# A nanobody against an archaeal DNA-binding protein

An arginine stands at the end of a short helix in the target, a double-stranded DNA-binding protein from Nitrososphaerota. Its side chain offers both a positive charge and a long stem to lie against, and around it is a mix of hydrophobic and polar residues.

The target sequence: MSEDKELEMLKQKKIKELMKRIENQNKQINPKDILLTRLVDRGDEVLKIAETHYPKETEHIVNQLIQLIKDGKINNSVSGGELLSVFRNAGLRITVPTSISVSKDGKMTSLSDKLKGKKE

The starting nanobody: EVQLVESGGGLVQPGGSLTLSCAASGFTISSFDAAWYRQAPGKKRELVAGVYGGGSTNYMDSVKGRFTISRDNAKNSVYLQMNSLRAEDTAVYYCAAWGNDSSGKYYFYWGQGTLVTVSS

Structure prediction before any mutation:
Amino acid sequence: MSEDKELEMLKQKKIKELMKRIENQNKQINPKDILLTRLVDRGDEVLKIAETHYPKETEHIVNQLIQLIKDGKINNSVSGGELLSVFRNAGLRITVPTSISVSKDGKMTSLSDKLKGKKE
Amino acid sequence: EVQLVESGGGLVQPGGSLTLSCAASGFTISSFDAAWYRQAPGKKRELVAGVYGGGSTNYMDSVKGRFTISRDNAKNSVYLQMNSLRAEDTAVYYCAAWGNDSSGKYYFYWGQGTLVTVSS
């Protein structure tokens, strides 16, 4: 095999490798996924609520968080409480719905309360 | 060379199960966040499940309770257990990993994909 043929084979191999890397880098990824993967403890719910009520402000804050993750300045998970604190410190009024129903969650209706009401 | 190689895709009936595997080479995947994505024909690629370096997991709503992402650091691998498969789960599934190297530079890696077809 001549030197020219070996050089051409090497060039084709390198081009294929570069195209594979470019394809992997150019695949459509929502940058928000970098943050979503880190969210724990209802963080995804907090984010959805913030996006619904404050879409522009939330996008800005999310992009800042993504950059901190990429810079290695956030190395841990981000809890729903931590994310909520970030939004509230930025001035966003966000309330996370909490359903607290002893009759539903405990699978128990307070039978004694019903009986007390009857005696009155 | 850095590679993520998916395997385990195939044809399965609705209600069936598949296990997808993603083997990493050229880097230690346990230091990175990892995720499974899927892309159905004519749709955008979407995050299915993620696991960050500390072991916490996240799932899209439509797969919660049916899919389980896990990590086996000894095998440098990430898995997706898919149960109760539905026709709408039909897609090419991609493994992805991202994080900082020791120099602080941020990388995002993709696999080639594995096809999952759920058809009656």

All structures and binding effects here come from computation, not experiment. Residues are numbered sequentially along each chain, without an antibody numbering scheme.

In the starting model, that arginine, target Arg38, forms a salt bridge with binder Asp33 in CDR1 and rests against Tyr52 in CDR2. The binder's CDR3 reaches target Ile29, Ile34, Thr37 and Lys70, while framework Tyr37 hydrogen-bonds to the target's own Asp33. Each mutant is made from, and compared with, the incumbent, meaning the best design so far.

## The CDR loops around target Arg38 and Lys70

Changing binder serine 31 to aspartate is predicted to be neutral. Neither residue makes a lasting contact from this CDR1 position, so the new charge probably has little to act on. The starting design remains the incumbent.

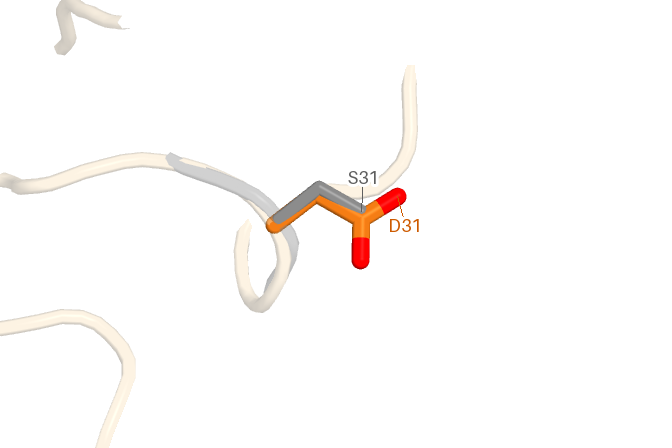
Serine 31 to aspartate, with the old side chain gray and the new one orange; target residues, blue in close-ups, are too distant to appear. In every panel, a dashed line is a polar contact in that particular model; only those that persist from model to model count as bonds in the text.

Asparagine 100 to proline with tyrosine 106 to phenylalanine, both in CDR3, is predicted to be tolerated, without displacing the incumbent. Proline gives up a hydrogen bond to the backbone of target Lys70. Phenylalanine keeps a ring against that lysine and also reaches target Ile34, so the effects may be small or may cancel.

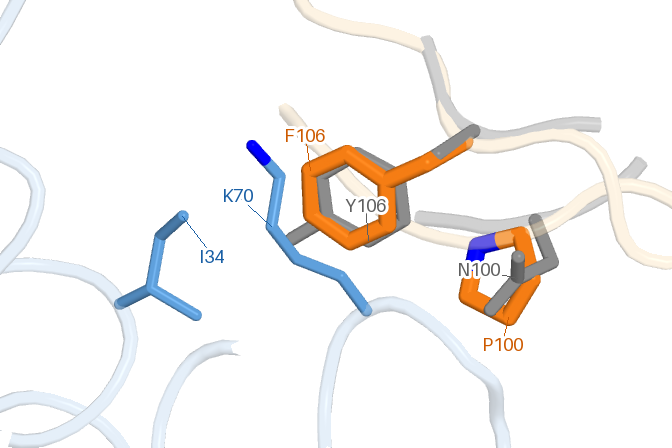
Asparagine 100 to proline and tyrosine 106 to phenylalanine, overlaid in the new pose by target Ile34 and Lys70.

Tyrosine 52 to phenylalanine with tyrosine 106 to glutamine ranks far worse. In the incumbent, Tyr52 lies against target Arg38, Asn76 and Ser77, and Tyr106 against Lys70. The mutant cannot be placed reliably on the target. Removing a ring is more drastic than removing a hydroxyl, but this pair does not separate the two.

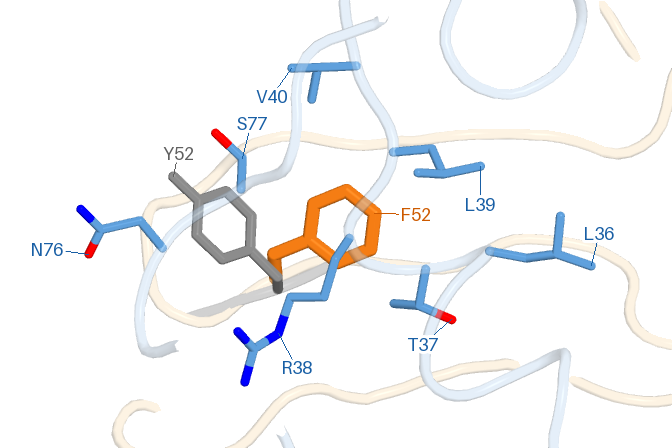
Tyrosine 52 to phenylalanine, laid onto the incumbent's pose near target Arg38, Asn76 and Ser77.

Within CDR2, valine 51 to tyrosine plus tyrosine 52 to phenylalanine gives a predicted loss. Val51 only grazes target Thr37, and the mutant has no dependable binding geometry to show what either new ring does.

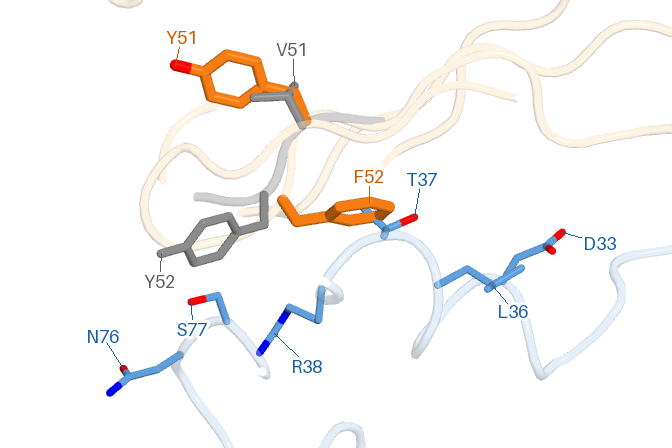
Valine 51 to tyrosine and tyrosine 52 to phenylalanine, laid onto the incumbent's pose near target Thr37, Arg38 and Ser77.

Tyrosine 106 to glutamate, alone, is predicted to be severely damaging. A carboxylate might seem a natural partner for target Lys70, yet no convincing complex emerges. Lysine also has a long hydrocarbon stem, and the likely lesson is that a ring lying along it serves better here than an opposite charge.

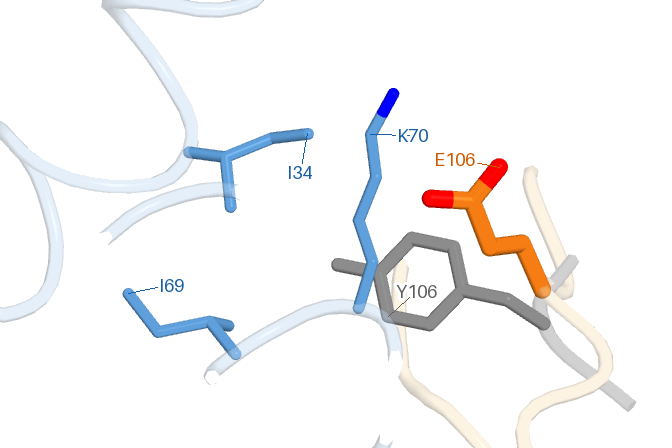
Tyrosine 106 to glutamate, with target Ile34, Ile69 and Lys70.

Serine 56 to tryptophan with tryptophan 98 to leucine brings a large predicted loss. Ser56 in CDR2 only brushes target Val40, whereas Trp98 in CDR3 sits against target Thr37. With the mutant's placement uncertain, the cause could be added bulk at one position, lost surface at the other, or both.

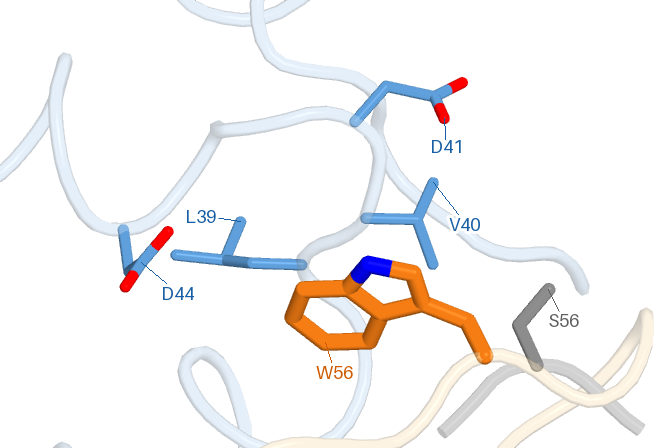
Serine 56 to tryptophan, with target Leu39, Val40, Asp41 and Asp44.

Valine 51 to tyrosine, now by itself, ranks far worse and again yields no trustworthy pose. The valine's marginal contact with target Thr37 does not explain this. The side chain at this position usually points into the nanobody's core, where a large ring might distort CDR2.

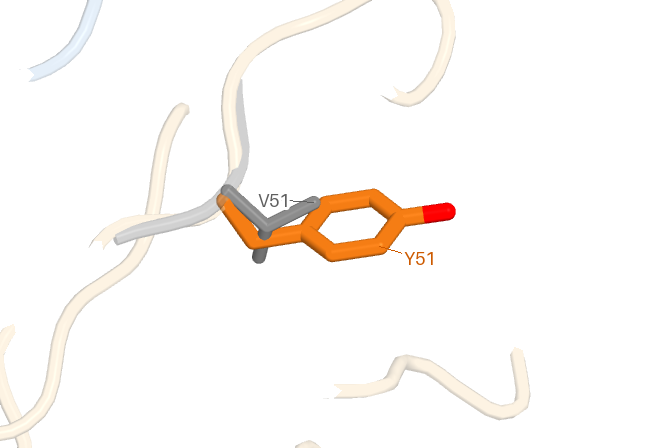
Valine 51 to tyrosine, laid onto the incumbent's pose, with no target residue near enough to draw.

Glycine 50 to isoleucine with tyrosine 52 to histidine is predicted to destabilize the complex greatly. Gly50 lies just within reach of target Thr37, so a branched side chain may not fit, and histidine alters the ring facing target Arg38. The mutant's pose is too uncertain to support either explanation.

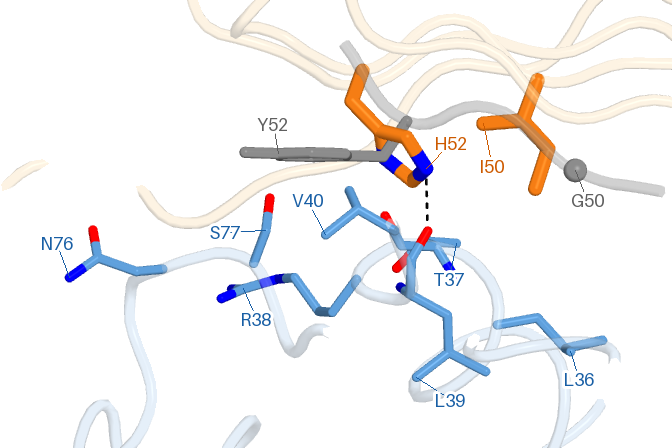
Glycine 50 to isoleucine and tyrosine 52 to histidine, near target Leu36, Thr37, Arg38 and Ser77.

Alanine 34 to methionine, in CDR1, is predicted to be highly advantageous. The contacts do not say why: alanine scarcely meets target Thr37, and methionine has no consistent partner on the target. It may fill space inside the nanobody and steady the loop carrying binder Asp33. This mutant becomes the incumbent.

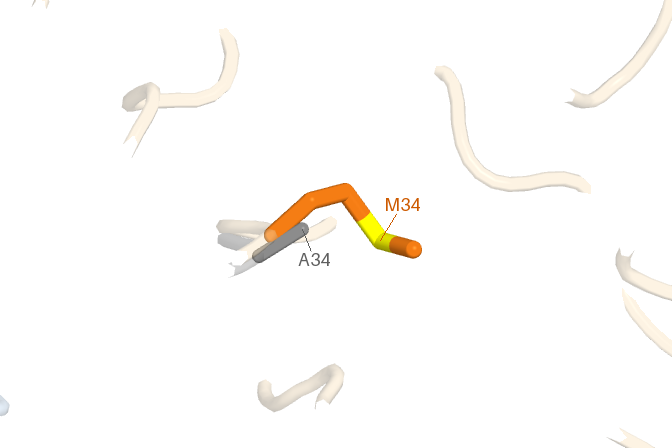
Alanine 34 to methionine, with no target residue near enough to draw.

## The flanks near target Ile29 and Leu36

Asparagine 100 to tyrosine with phenylalanine 108 to aspartate ranks worse. Tyr100 trades the hydrogen bond to the target's Lys70 backbone for one to Asn75 and contact with Gly72, and binder Leu47 picks up target Leu36. However, Phe108 covers target Ile29, Ile34 and Lys70, while aspartate reaches only Ile29. A charge against that hydrophobic side chain may cost more than the new contacts return.

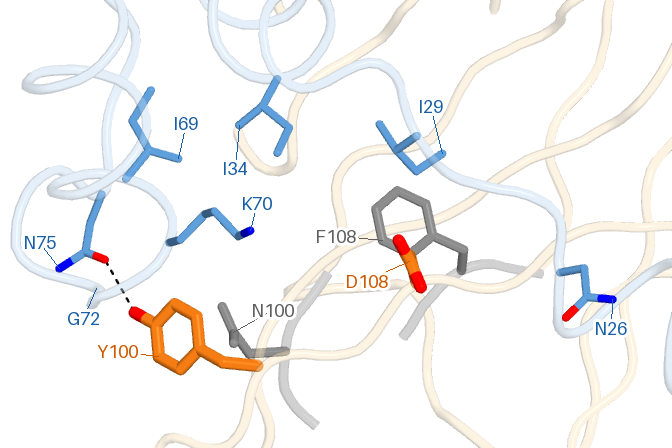
Asparagine 100 to tyrosine and phenylalanine 108 to aspartate, near target Ile29, Ile34, Lys70, Gly72 and Asn75.

Tyrosine 52 to tryptophan with phenylalanine 108 to serine gives a predicted gain. Tryptophan still lies against target Arg38, Asn76 and Ser77, but lacks the hydrogen bonds that the incumbent's tyrosine makes to the backbone of target Asn75 and Ser77. Serine hardly reaches target Ile29. Lost contacts do not explain a gain, though the ring at 108 is evidently dispensable here. Both changes join Met34 in the incumbent.

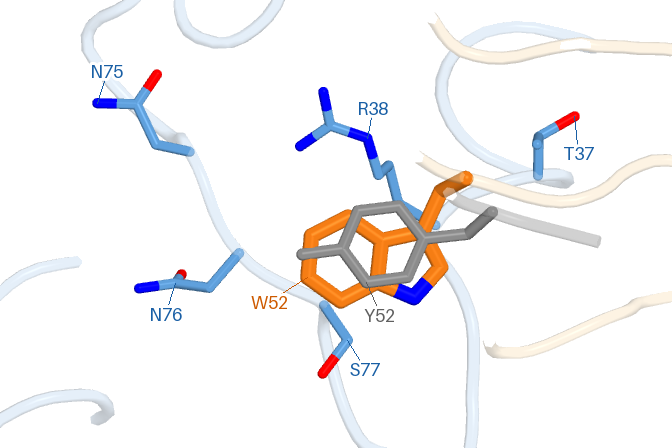
Tyrosine 52 to tryptophan, with target Thr37, Arg38, Asn75, Asn76 and Ser77.

Alanine 96 to leucine, at the base of CDR3, is predicted to be strongly deleterious. Either residue merely skims target Ile29, and the losses appear elsewhere. Binder Arg45 lets go of target Asn24 and Lys27, and the backbone of binder Gly111 loses its hydrogen bond to Asn24. The extra bulk plausibly pushes this stretch of the target off the framework.

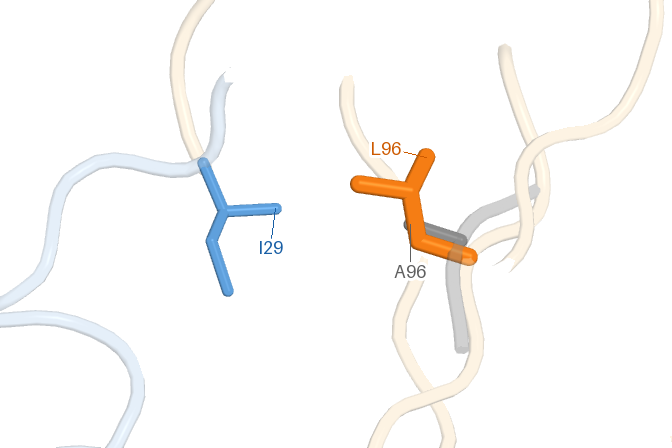
Alanine 96 to leucine, beside target Ile29.

Returning tryptophan 52 to tyrosine while changing asparagine 58 to arginine is predicted to be neutral. Tyr52 regains a hydrogen bond to the target's Ser77 backbone. Where Asn58 only approaches target Leu36 and Thr37, arginine lies against both, bonds to the Leu36 backbone and forms a salt bridge with target Asp44. Binder Asp61 meanwhile loses its salt bridge to target Lys48, perhaps offsetting these additions. The incumbent stays.

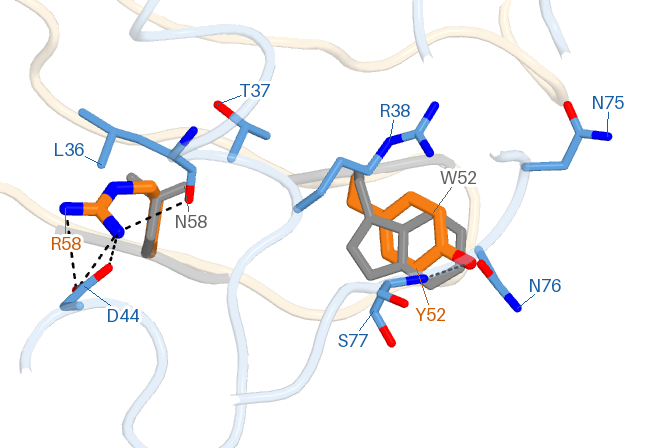
Tryptophan 52 to tyrosine and asparagine 58 to arginine, near target Leu36, Arg38, Asp44 and Ser77.

Serine 108 to asparagine ranks about the same and is not kept. The longer side chain makes fuller contact with target Ile29 and hydrogen-bonds to the backbone of target Lys27. Such a bond may do little more than replace one to water.

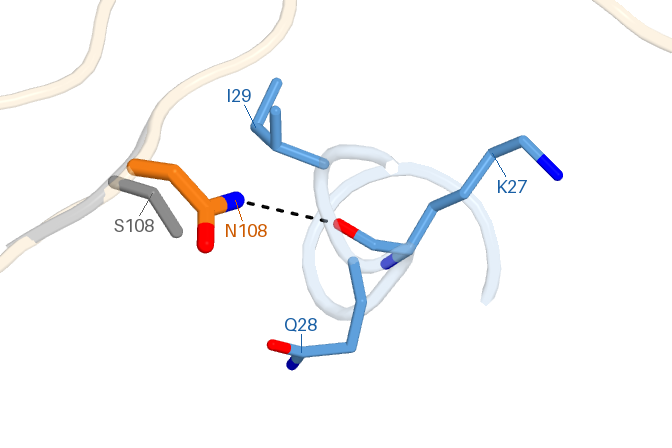
Serine 108 to asparagine, with target Lys27, Gln28 and Ile29.

## The Thr37 helix and its neighbours

Changing binder aspartate 33 to tryptophan produces a large predicted loss. Aspartate fits against target Thr37 and Arg38 and pairs with the arginine's charge, while the mutant finds no reliable pose. Both the missing charge and the much larger side chain could contribute.

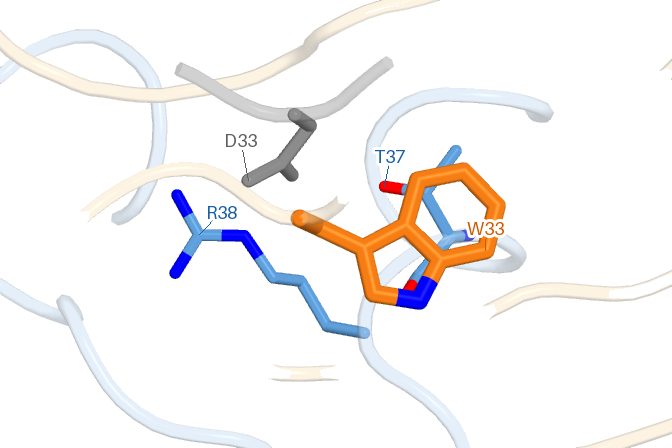
Binder aspartate 33 to tryptophan, with target Thr37 and Arg38.

Tryptophan 98 to serine with tyrosine 106 to arginine is predicted to be very damaging. The incumbent's Trp98 spans target Ile29, Ile34 and Thr37, whereas serine retains only a trace of contact with Ile29. Arg106 meets target Pro31 and brings a positive charge close to that of Lys70. The binder shifts: its Leu47 moves onto target Ile34 and Thr37, and its Asp33 leaves Thr37 and Arg38 to pair with Lys70. Either change could drive this rearrangement.

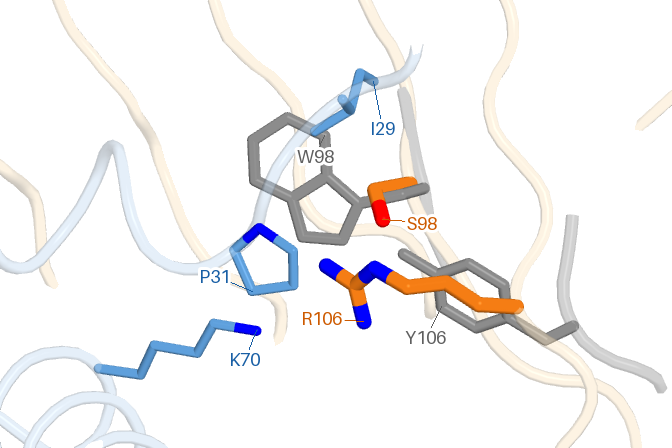
Tryptophan 98 to serine and tyrosine 106 to arginine, overlaid in the new pose by target Ile29, Pro31 and Lys70.

Asparagine 100 to aspartate with tyrosine 106 to leucine ranks far worse. Both original residues engage target Lys70, and without them no credible pose is found. Aspartate cannot donate a side-chain hydrogen bond as asparagine can, and leucine lacks a flat face. Since proline at 100 is tolerated alongside Phe106, the missing ring is the likelier cause, though the added charge may also matter.

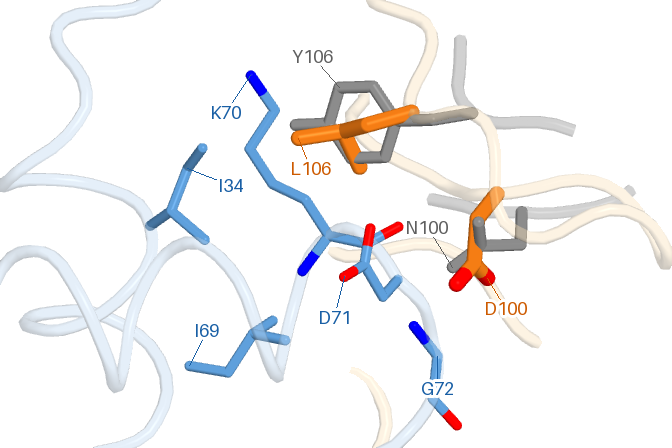
Asparagine 100 to aspartate and tyrosine 106 to leucine, laid onto the incumbent's pose near target Ile34, Lys70 and Asp71.

Tryptophan 52 to glycine with asparagine 58 to phenylalanine is predicted to be beneficial. Glycine surrenders the contacts with target Arg38, Asn76 and Ser77 and only grazes Thr37, while Phe58 turns a glancing approach to target Leu36 into hydrophobic packing. Binder Ser56 now hydrogen-bonds to the target's Thr37 backbone and rests on Arg38. Removing the large ring may let CDR2 settle closer, but neither change is tested alone. Both are carried forward.

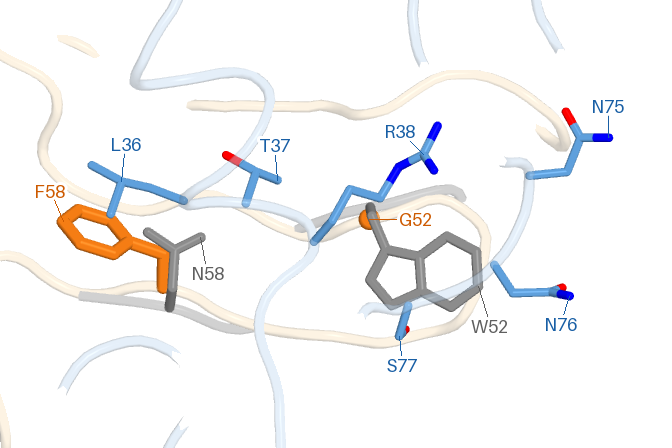
Tryptophan 52 to glycine and asparagine 58 to phenylalanine, near target Leu36, Thr37, Arg38 and Ser77.

## The interface as a whole

The best design overall: EVQLVESGGGLVQPGGSLTLSCAASGFTISSFDMAWYRQAPGKKRELVAGVGGGGSTFYMDSVKGRFTISRDNAKNSVYLQMNSLRAEDTAVYYCAAWGNDSSGKYYSYWGQGTLVTVSS

It differs from the start by alanine 34 to methionine, tyrosine 52 to glycine, asparagine 58 to phenylalanine and phenylalanine 108 to serine. It ranks far better than the start, and its interface is modelled with confidence.

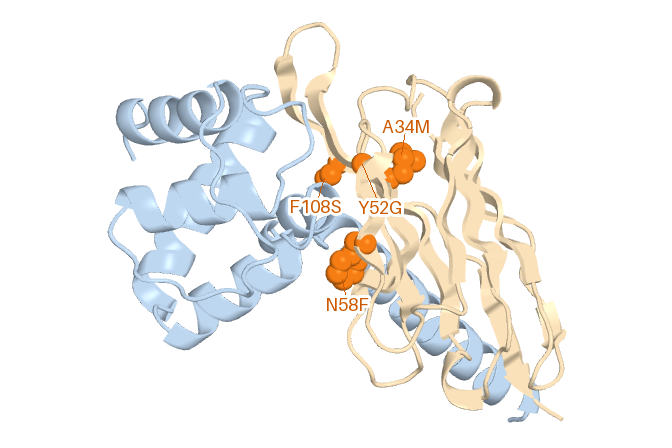
The whole final complex, target pale blue and binder pale orange, with side chains that differ from the start as orange spheres.

The predictions favor a binder with a small acidic residue at 33 for target Arg38 and an aromatic ring at 106 along target Lys70. They also favor tryptophan at 98 across target Ile29, Ile34 and Thr37, although that evidence comes from paired changes. The framework extends the interface, with Tyr37 and Leu47 on target Asp33, Arg45 on target Asn24 and Lys27, and Trp110 on target Lys27 and Ile29.

Behind these contacts, methionine is preferred to alanine at binder position 34. In CDR2, the favored combination is glycine at 52 with phenylalanine at 58 against target Leu36, leaving Ser56 to meet Thr37 and Arg38. Position 108 accepts a small, neutral polar side chain.

The predictions argue against bulky replacements at binder positions 33, 51 and 96, and against losing the ring at 106. Less certainly, because the changes come in pairs, they disfavor bulk at 50 or 56 and an acid at 108. Extra hydrogen bonds and salt bridges around the rim bring no dependable predicted gain.